# Antibody Fv variants against a Nesterenkonia metal-binding protein

The target was a TIGR03085 family metal-binding protein from Nesterenkonia.

Target sequence: MESTAARERHSLATALSQVSPDAPTLCEGWAARDLALHIVTRDRRPDALLSTQLPLLSGLGRRRLAPLEALSYDELVDRVAEGPGRGSPSSRRVVNDLMNSAEFYIHTEDVLRAQPAYSPQQKRPISEALRRKLWNQSTKTFFALAARKQRHRLTYRAPGFGPVTLGRRADPPAHIEGDVEDLVLWASGREGAAEVQLTAD

Starting Fv, with heavy chain (HC) and light chain (LC) each numbered sequentially: VH: QVQLQQPGAELVQPGTSVRLSCKASGYISTEDEMHWVKQRPGQGLEWIGEIYPGDGKTNYNEKFKTKATLTVDKSSSTAYMQLSSLTSEDSAVYYCTREKEFGLGFDYWGQGTLVTVSA VL: DIQMTQSPASLSASVGETVTITCRASGNVSLKVAWYQQKQGKSPQLLVYNTDDLADGVPSRFSGSESGTQYSLKINSLQPEDFGSYYCQHHLNVPLTFGSGTKLELK

In silico complex, binder last:
């Protein structure tokens, strides 16, 4: 059927369609339009995006991005939902689907949880398949990075999963508990929007 | 490219101490971990302990806690292990090895120092 | 302390065969399991980390997997350079124990 990443892409597109282009996101400095443009650019012109990061290529990169930057917000959101298209190299890579699931989940919450009316009671449900993918990826990436940044040996606990301990073995132990999706948001830098309980030993 | 340089052999007398060196060349982040491993002739691998070069903190296998002392000299990029009160049970090859941050296994190994405790 | 119970202790096989070596962890190691190859008179070399990630330069005929507390190293289509000793290790908590080793010999 439809992949978990494709479902989360559609969730992001839906969230974007329900807000104005200047609505806030959890991504500092980005409004909803900026986030939409980022996704479409990564899907369709990753070469041009990389070029804008290099001093000698920045003019070429901006010229290649100008057609995307000229799109209306509604057009950008349609392109977010559509994705990279059949010929795109990113659609052929096996690993990209797993990374894209977490990215789309996080960015959907970047839109939803940043709105002034958001409250924890409005937290959207997610599938068990997505929850498992988020957990498996994060134990290899975000959870370890966050533990090192916090200077704690962190034990991550979520309902339905065995605890995972990460960080330097010489750092003081601590525990963090919450739903998988909130642990992922916390570990990816969205601490203020995440419903977690951090407890030092 | 990371290389860990160890002296090939040390011949020592029982009851004495020896300090083994492990000099790193190439890039090593202060977030990497250094480890020491013992292997007696014809036998398996035994983890001795670890040291964090950034702050010098250590953890030891309890079996080696009174036998081995790990230190680092950051200015020379050299890790040291001192073995005390040597006996014949200490005759072995001792490897230094690196664990890259995030627990990625021991990806670079020294060639090992053969310590022989003479009778 | 978490123990890594490795089996078999020795294994004879021919070039071209497929072999599997196993380690059972006595507790949760959070997939922090590595596999090493050691050829006679040489230092160990990392093959697999995080249970199933291949180290740089390791041929794709090597693979790691897990089922519960059991961890496996599989070598497809053995080559002459694959004979030697193999060790598993966990990296979760102190002490970072190794399995007892498996000697893989040419039949």
């Amino acid at each position: 059927m439809e992949s978990t990443a494709a479902r989360e892409r559609h969730s992001l597109a839906t969230a974007l369609s329900q807000v104005s282009p200047d609505a806030p996101t959890l991504c500092e400095g980005w409004a909803a339009r900026d986030l939409a443009l980022h996704i479409v650019t990564r899907d369709r012109r990753p070469d041009a995006l990389l070029s804008t990061q290099l001093p000698l290529l920045s003019g070429l990169g901006r010229r290649r991005l100008a057609p995307l930057e000229a799109l209306s917000y509604d057009e950008l959101v349609d392109r977010v939902a559509e994705g990279p298209g059949r010929g795109s190299p990113s659609s052929r890579r096996v690993v990209n689907d797993l990374m894209n699931s977490a990215e789309f989940y996080i960015h959907t919450e970047d839109v939803l949880r940043a709105q002034p009316a958001y409250s924890p009671q409005q937290k959207r449900p997610i599938s068990e398949a997505l929850r498992r993918k988020l957990w498996n990826q994060s134990t290899k990436t975000f959870f370890a990075l966050a533990a090192r940044k916090q200077r704690h040996r962190l034990t991550y606990r979520a309902p339905g999963f065995g605890p995972v301990t990460l960080g330097r073995r010489a750092d003081p132990p601590a525990h963090i508990e919450g739903d998988v999706e909130d642990l992922v948001l916390w570990a990816s830098g969205r601490e203020g929007a995440a419903e977690v309980q951090l407890t030092a030993d | 490219q990371v290389q860990l340089q160890q002296p090939g052999a040390e011949l020592v007398q029982p009851g004495t101490s020896v300090r083994l060196s492990c000099k790193a060349s190439g890039y090593i982040s202060t977030e990497d971990e250094m480890h020491w491993v013992k292997q007696r002739p014809g036998q398996g691998l035994e983890w001795i302990g670890e040291i964090y070069p950034g702050d010098g903190k250590t953890n030891y296998n309890e079996k080696f806690k009174t036998k081995a002392t790990l230190t680092v000299d950051k200015s020379s990029s050299t890790a040291y292990m001192q073995l005390s009160s040597l006996t014949s049970e200490d005759s072995a090859v001792y490897y230094c090895t690196r664990e890259k941050e995030f627990g990625l296994g021991f990806d670079y190994w020294g060639q090992g120092t053969l310590v022989t405790v003479s009778a | 302390d978490i123990q890594m119970t490795q089996s078999p202790a020795s294994l004879s096989a021919s070039v071209g065969e497929t072999v599997t070596i196993t380690c059972r962890a006595s507790g949760n190691v959070s997939l922090k399991v590595a596999w090493y190859q050691q050829k006679q008179g040489k230092s160990p070399q990392l093959l697999v980390y995080n249970t199933d990630d291949l180290a740089d330069g390791v041929p794709s005929r090597f693979s790691g997997s897990e089922s519960g507390t059991q961890y496996s190293l599989k070598i497809n289509s053995l080559q002459p350079e694959d004979f030697g000793s193999y060790y598993c290790q966990h990296h979760l908590n102190v002490p970072l124990t190794f399995g007892s080793g498996t000697k893989l010999e040419l039949k």

All structures and effects on binding were computed, not measured, and reflect how a predictive model judged the interface.

## HC CDR3 and the light chain loops

The first variant carried HC E101D, shortening a glutamate that only grazed target R148. Predicted binding was essentially unchanged, and the starting design remained the incumbent. The aspartate found no steady partner, and the backbone of LC L92 lost its hydrogen bond to target R169. The glutamate had apparently contributed little in this setting.

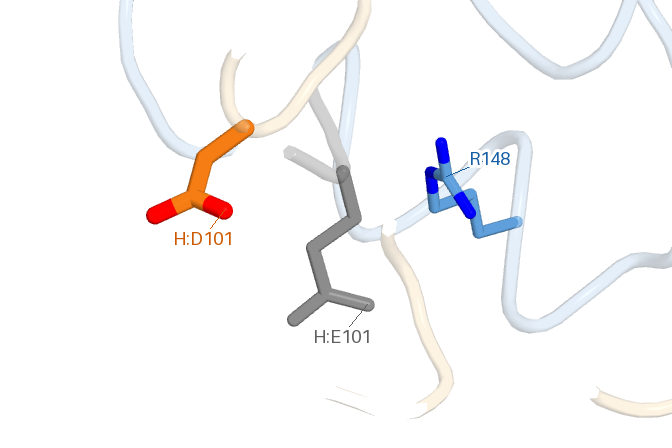
HC E101D near target R148, with the old side chain gray, the new one orange and target residues blue. These views use one predicted model apiece and draw its polar contacts as dashes; only those that persist from model to model count as bonds in the text.

LC S30R replaced a serine that brushed target P163, V164 and T165. The mutation reduced predicted binding and was dropped. The arginine hydrogen-bonded to target T155 and T165 but sat close to target R157, while HC E33 lost its salt bridge to target R148. Repulsion between the arginines may have outweighed the new bonds.

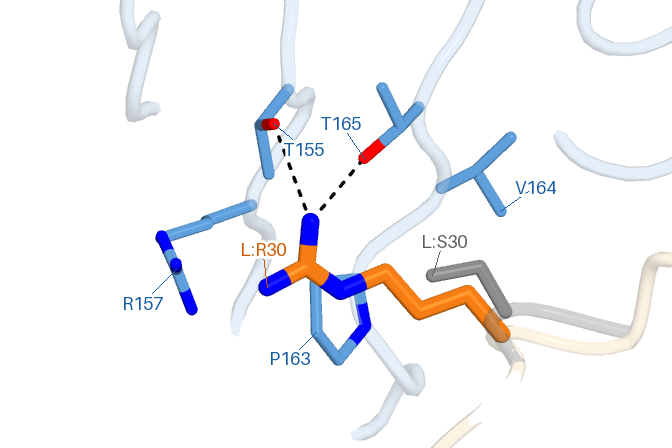
LC S30R with target T155, R157 and P163 to T165, the old binder laid onto the new pose.

Next came HC G103E, LC K32R and LC L92I together. The glycine had no steady contact, and the lysine lay just within reach of target L166. The leucine packed against target T165, with its backbone hydrogen-bonded to target R153 and R169.

Predicted binding improved, making this variant the incumbent. HC E103 formed a salt bridge with target R153 and a hydrogen bond to the target G167 backbone. LC R32 bonded to the target T139 backbone and rested against target L166, while LC I92 kept only the bond to R153. An added acid plausibly suited this arginine-rich surface, though no mutation could be credited individually.

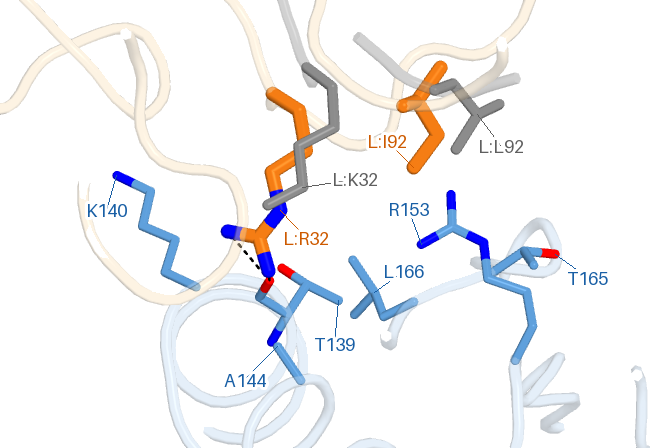
LC L92I and LC K32R among target T139, R153, T165 and L166.

## Around target R148 and the V164 to A170 stretch

HC E31G, HC D55N and LC S30D were combined. In the incumbent, the HC E31 backbone bonded to target R148, HC D55 paired with target R168, and LC S30 lay against target V164. Predicted binding was sharply reduced, and the model could not place the antibody with confidence. Removing acids beside target arginines was a possible cause, but the LC mutation could also have been responsible.

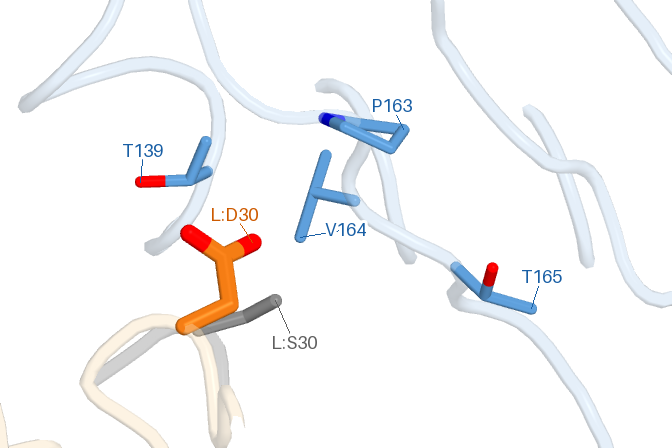
LC S30D near target P163, V164 and T165, the variant laid onto the earlier design's pose.

Another variant joined HC E50F, HC K57Y and LC I92T. The glutamate had formed a salt bridge with target R169, the lysine had touched target A170 near the like-charged R168, and the isoleucine backbone had bonded to target R153.

With predicted binding about unchanged, the incumbent stayed. HC F50 packed against target R169, HC Y57 covered target A170, and the LC T92 backbone reached both target R153 and R169. HC E31 and E33 lost their bonds to target R148. Aromatic packing and relief of repulsion may have offset the lost charge pairs.

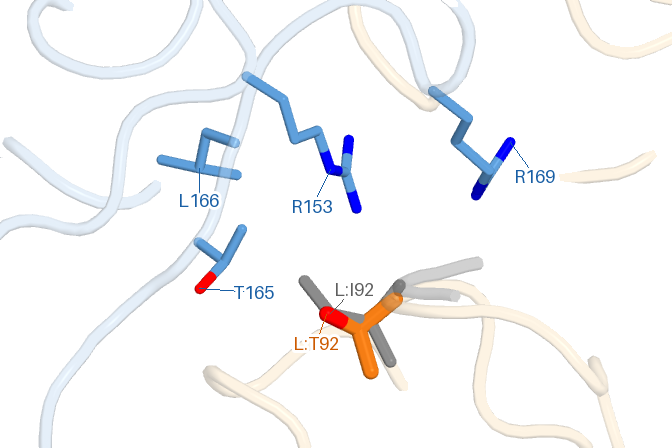
LC I92T with target R153, T165, L166 and R169.

HC E33Y and HC K100E were then tried with LC S30D. HC E33 had bridged target R148 and R169, HC K100 had no stable partner, and LC S30 touched target V164. A large reduction in predicted binding followed, with no reliable pose. Losing the HC E33 charge could have explained it, but LC S30D had now appeared in both variants that lacked a pose.

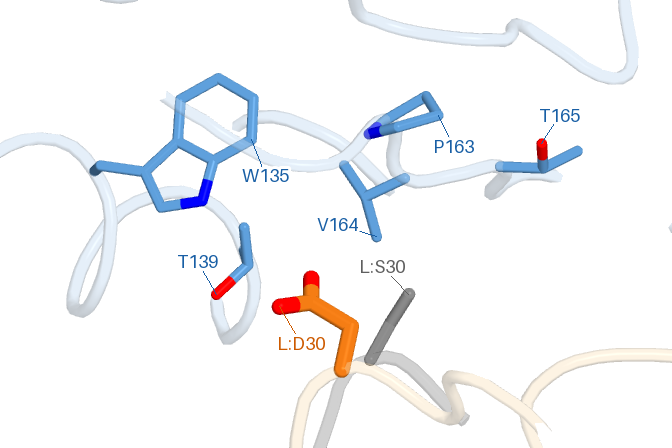
LC S30D near target W135, T139 and P163 to T165, the variant laid onto the earlier design's pose.

HC N59Y enlarged an asparagine in marginal contact with target R169 and A170. On its own, it greatly reduced predicted binding. No trustworthy pose emerged, so contacts could not explain the result, although a ring might have crowded this target loop.

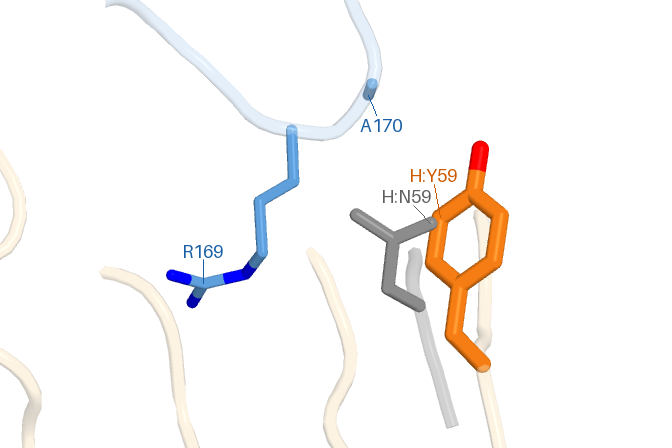
HC N59Y beside target R169 and A170.

The following variant carried HC Y52D, LC R32Q and LC H91D. The tyrosine had packed against target R168 and A170 and bonded to the R169 backbone. The arginine had contacted target T139 and L166, and the histidine backbone had bonded to target R169. Predicted binding was much reduced, and the placement was again uncertain. Adding acids was evidently not enough, at least when these contacting residues were replaced together.

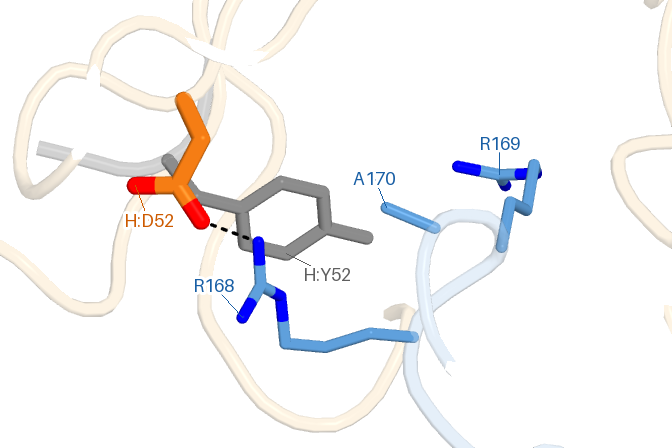
HC Y52D beside target R168, R169 and A170.

## LC CDR1 and HC CDR3

LC S30Q lengthened the serine resting against target V164. This improved predicted binding, and the variant became the incumbent. The glutamine packed against target V164 and T165 and hydrogen-bonded to both the backbone and side chain of T165. LC R32 switched its bond from target T139 to the T165 backbone, near target R153, while LC N28 and D52 released target P163 and K140. A long, neutral amide probably reached this strand without the charge brought by arginine or aspartate.

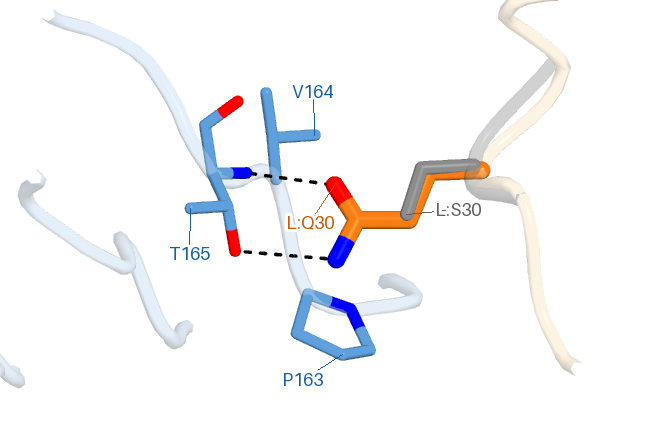
LC S30Q with target P163, V164 and T165, the old binder laid onto the new pose.

HC L104Y altered a leucine with no consistent target contact. Predicted binding was improved, and the mutation was carried forward. The tyrosine hydrogen-bonded to the target K140 backbone. HC E101 now packed against target L145 and R148, and HC F102 traded target A144 for T141. The hydroxyl, which leucine lacks, may have anchored the loop along the target helix.

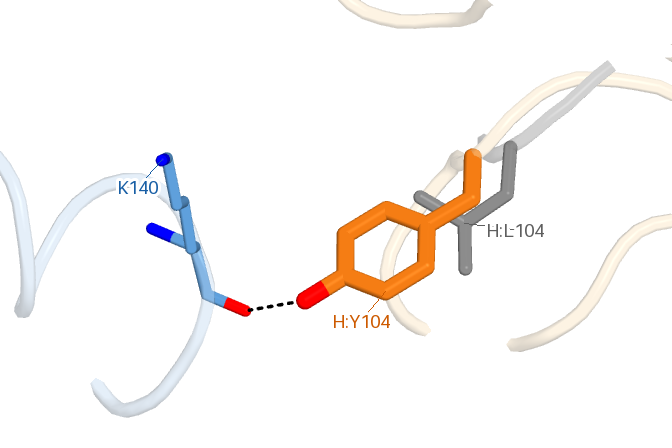
HC L104Y beside target K140.

## HC CDR2 and LC CDR3

HC E31S, Y52L and D55Q came as a set. They affected the backbone bond to target R148, the ring against target R168 to A170, and the salt bridge to target R168, respectively. The set reduced predicted binding substantially. The serine only skimmed target R148 and R168, the leucine retained just R168, and the glutamine had no steady contact. New salt bridges from HC K57 to target D171 and HC E101 to target R148 apparently could not compensate.

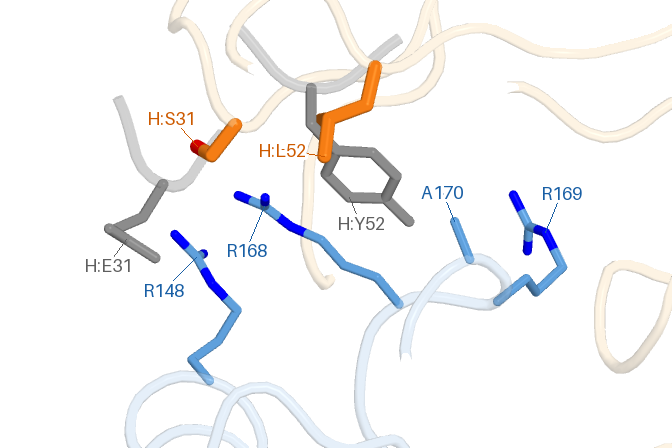
HC Y52L and HC E31S with target R148 and R168 to A170.

HC N59Y returned alongside LC D53N and LC I92V. By then, HC N59 bonded to the target R169 backbone and LC D53 paired with target K140, while the LC I92 backbone still held target R153. Predicted binding was heavily reduced, leaving no credible pose. HC N59Y had done the same alone, so little could be learned about its companions.

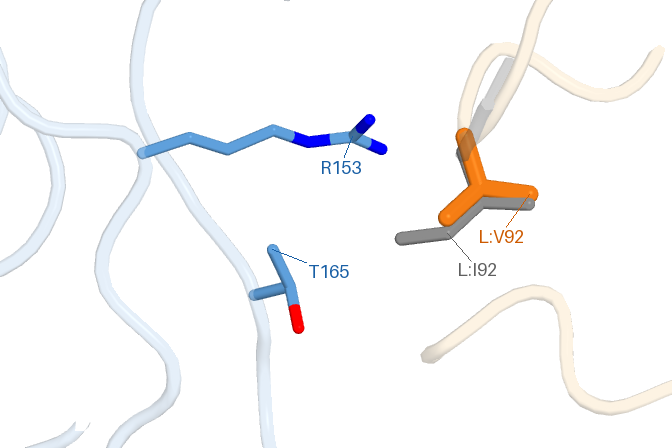
LC I92V near target R153 and T165.

LC I92N was tested singly, at the residue whose backbone bonded to target R153. The result was a large reduction in predicted binding. That bond survived, but HC E31 lost its bond to target R148 and HC CDR3 rearranged its helix contacts. The local contacts did not explain the loss. Since threonine had been tolerated in a combination, shape may have mattered more than polarity.

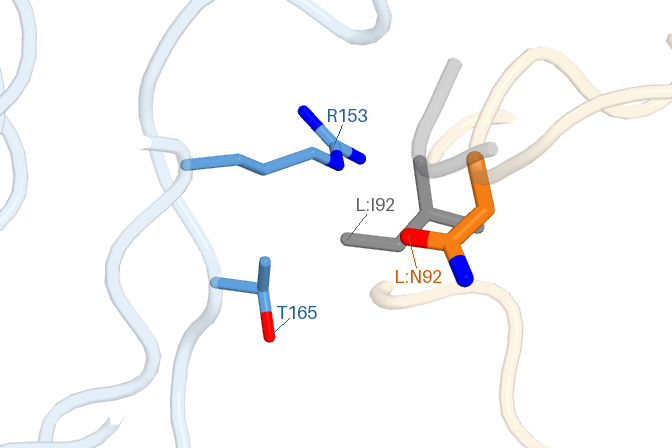
LC I92N near target R153 and T165.

## Heavy chain contacts with target L145, R148 and R168

HC E101R and HC F102P accompanied LC I92V. The glutamate had packed against target L145 and R148, with a backbone bond to R148. The phenylalanine had rested on target T141 and L145, and the isoleucine backbone had bonded to target R153.

Together they reduced predicted binding. HC R101 had no steady contact, HC P102 made only a backbone bond to target R169, and LC V92 kept the bond to target R153. Lost helix packing and a positive charge near target R148 were plausible causes, though neither was isolated.

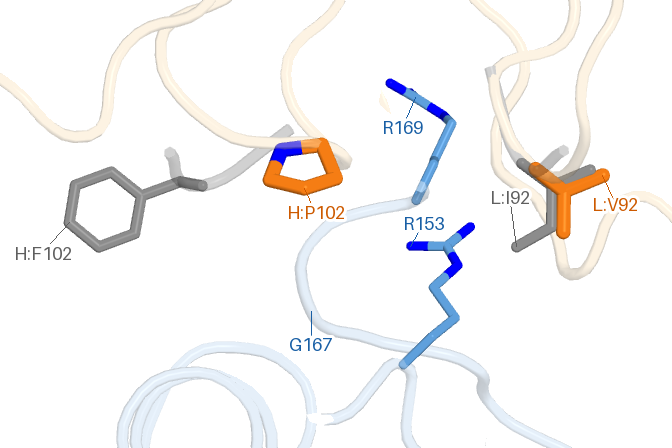
HC F102P and LC I92V with target R153, G167 and R169, the old binder laid onto the new pose.

HC E31W, E33D and Y52L changed the residues that bonded to target R148, bridged target R148 and R169, and covered target R168 to A170, respectively. Predicted binding was strongly reduced. The tryptophan packed against target R148 and R168, the shorter acid reached only R169, and the leucine touched only R168. Added bulk seemingly did not replace the lost polar bonds.

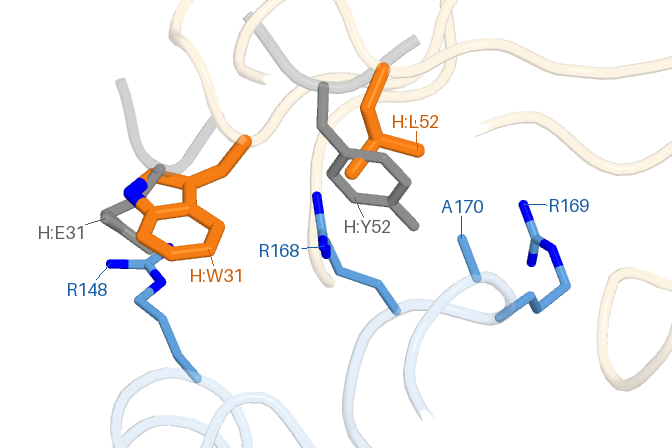
HC Y52L and HC E31W with target R148 and R168 to A170.

HC Y52R changed only the tyrosine that packed against target R168 and A170 and bonded to the R169 backbone. Here predicted binding was reduced by a wide margin. The arginine paired with target D171 but pressed against target R168, and the backbone bond disappeared. Repulsion probably compounded the loss of the ring.

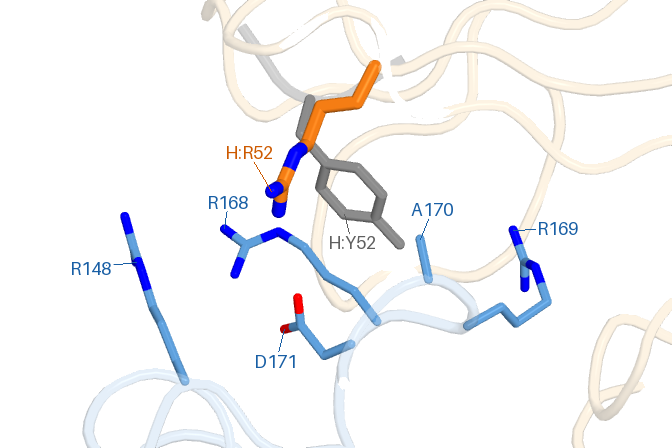
HC Y52R with target R148 and R168 to D171.

HC Y52N put a small amide in place of the same tyrosine on target R168 to A170. Predicted binding was reduced, though less than with arginine. The asparagine scarcely reached target R168, and HC E33 lost its salt bridges to target R148 and R169. Tyrosine likely supplied a combination of broad packing and hydrogen bonding that none of its replacements matched.

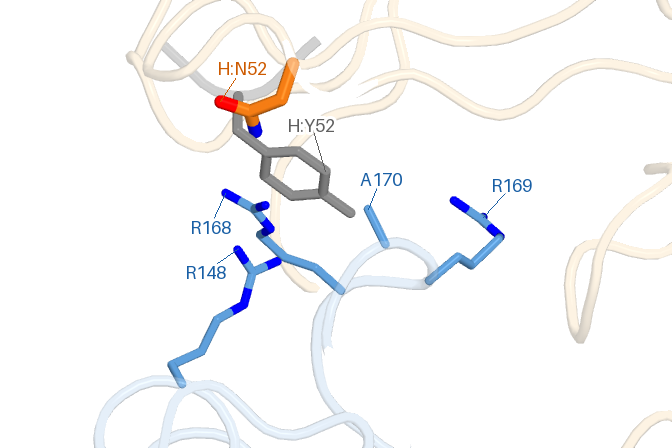
HC Y52N with target R148 and R168 to A170.

## The overall best design

The last incumbent carried HC G103E and L104Y with LC S30Q, K32R and L92I. Its predicted binding was greatly improved over the start, and its interface was modelled with confidence.

Final sequence: VH: QVQLQQPGAELVQPGTSVRLSCKASGYISTEDEMHWVKQRPGQGLEWIGEIYPGDGKTNYNEKFKTKATLTVDKSSSTAYMQLSSLTSEDSAVYYCTREKEFEYGFDYWGQGTLVTVSA VL: DIQMTQSPASLSASVGETVTITCRASGNVQLRVAWYQQKQGKSPQLLVYNTDDLADGVPSRFSGSESGTQYSLKINSLQPEDFGSYYCQHHINVPLTFGSGTKLELK

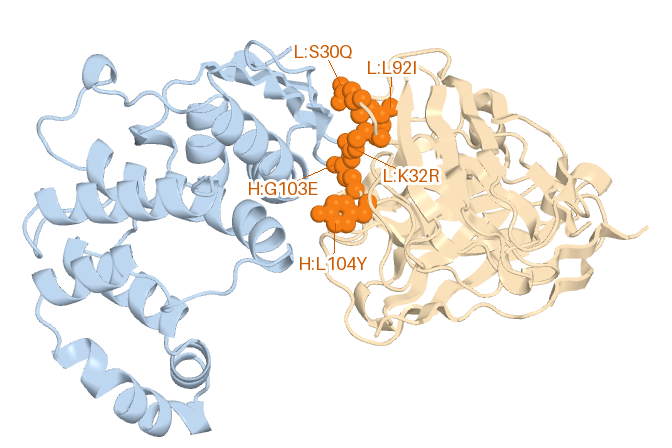
The final complex, with the target pale blue, the binder pale orange and side chains that differ from the start shown as orange spheres.

## What the target wanted from a binder

The predictions favored acids facing the target's arginines: HC E33 at R148 and R169, HC E50 and E99 at R169, HC D55 at R168, and HC E103 at R153 and R169. None was tested singly, and HC E50 was replaceable within one combination.

Single mutations gave firmer guidance. They favored tyrosine at HC 52 against the target R168 to A170 loop, and asparagine over tyrosine at HC 59. They also supported tyrosine at HC 104 for the target K140 backbone, neutral glutamine at LC 30 for target V164 and T165, and isoleucine over asparagine at LC 92. HC E101 and F102 supplied packing against the target helix.

The predictions argued against placing arginine beside target R157 or R168, and against replacing HC Y52. With less certainty, they disfavored aspartate at LC 30 and removing the helix contacts of HC CDR3.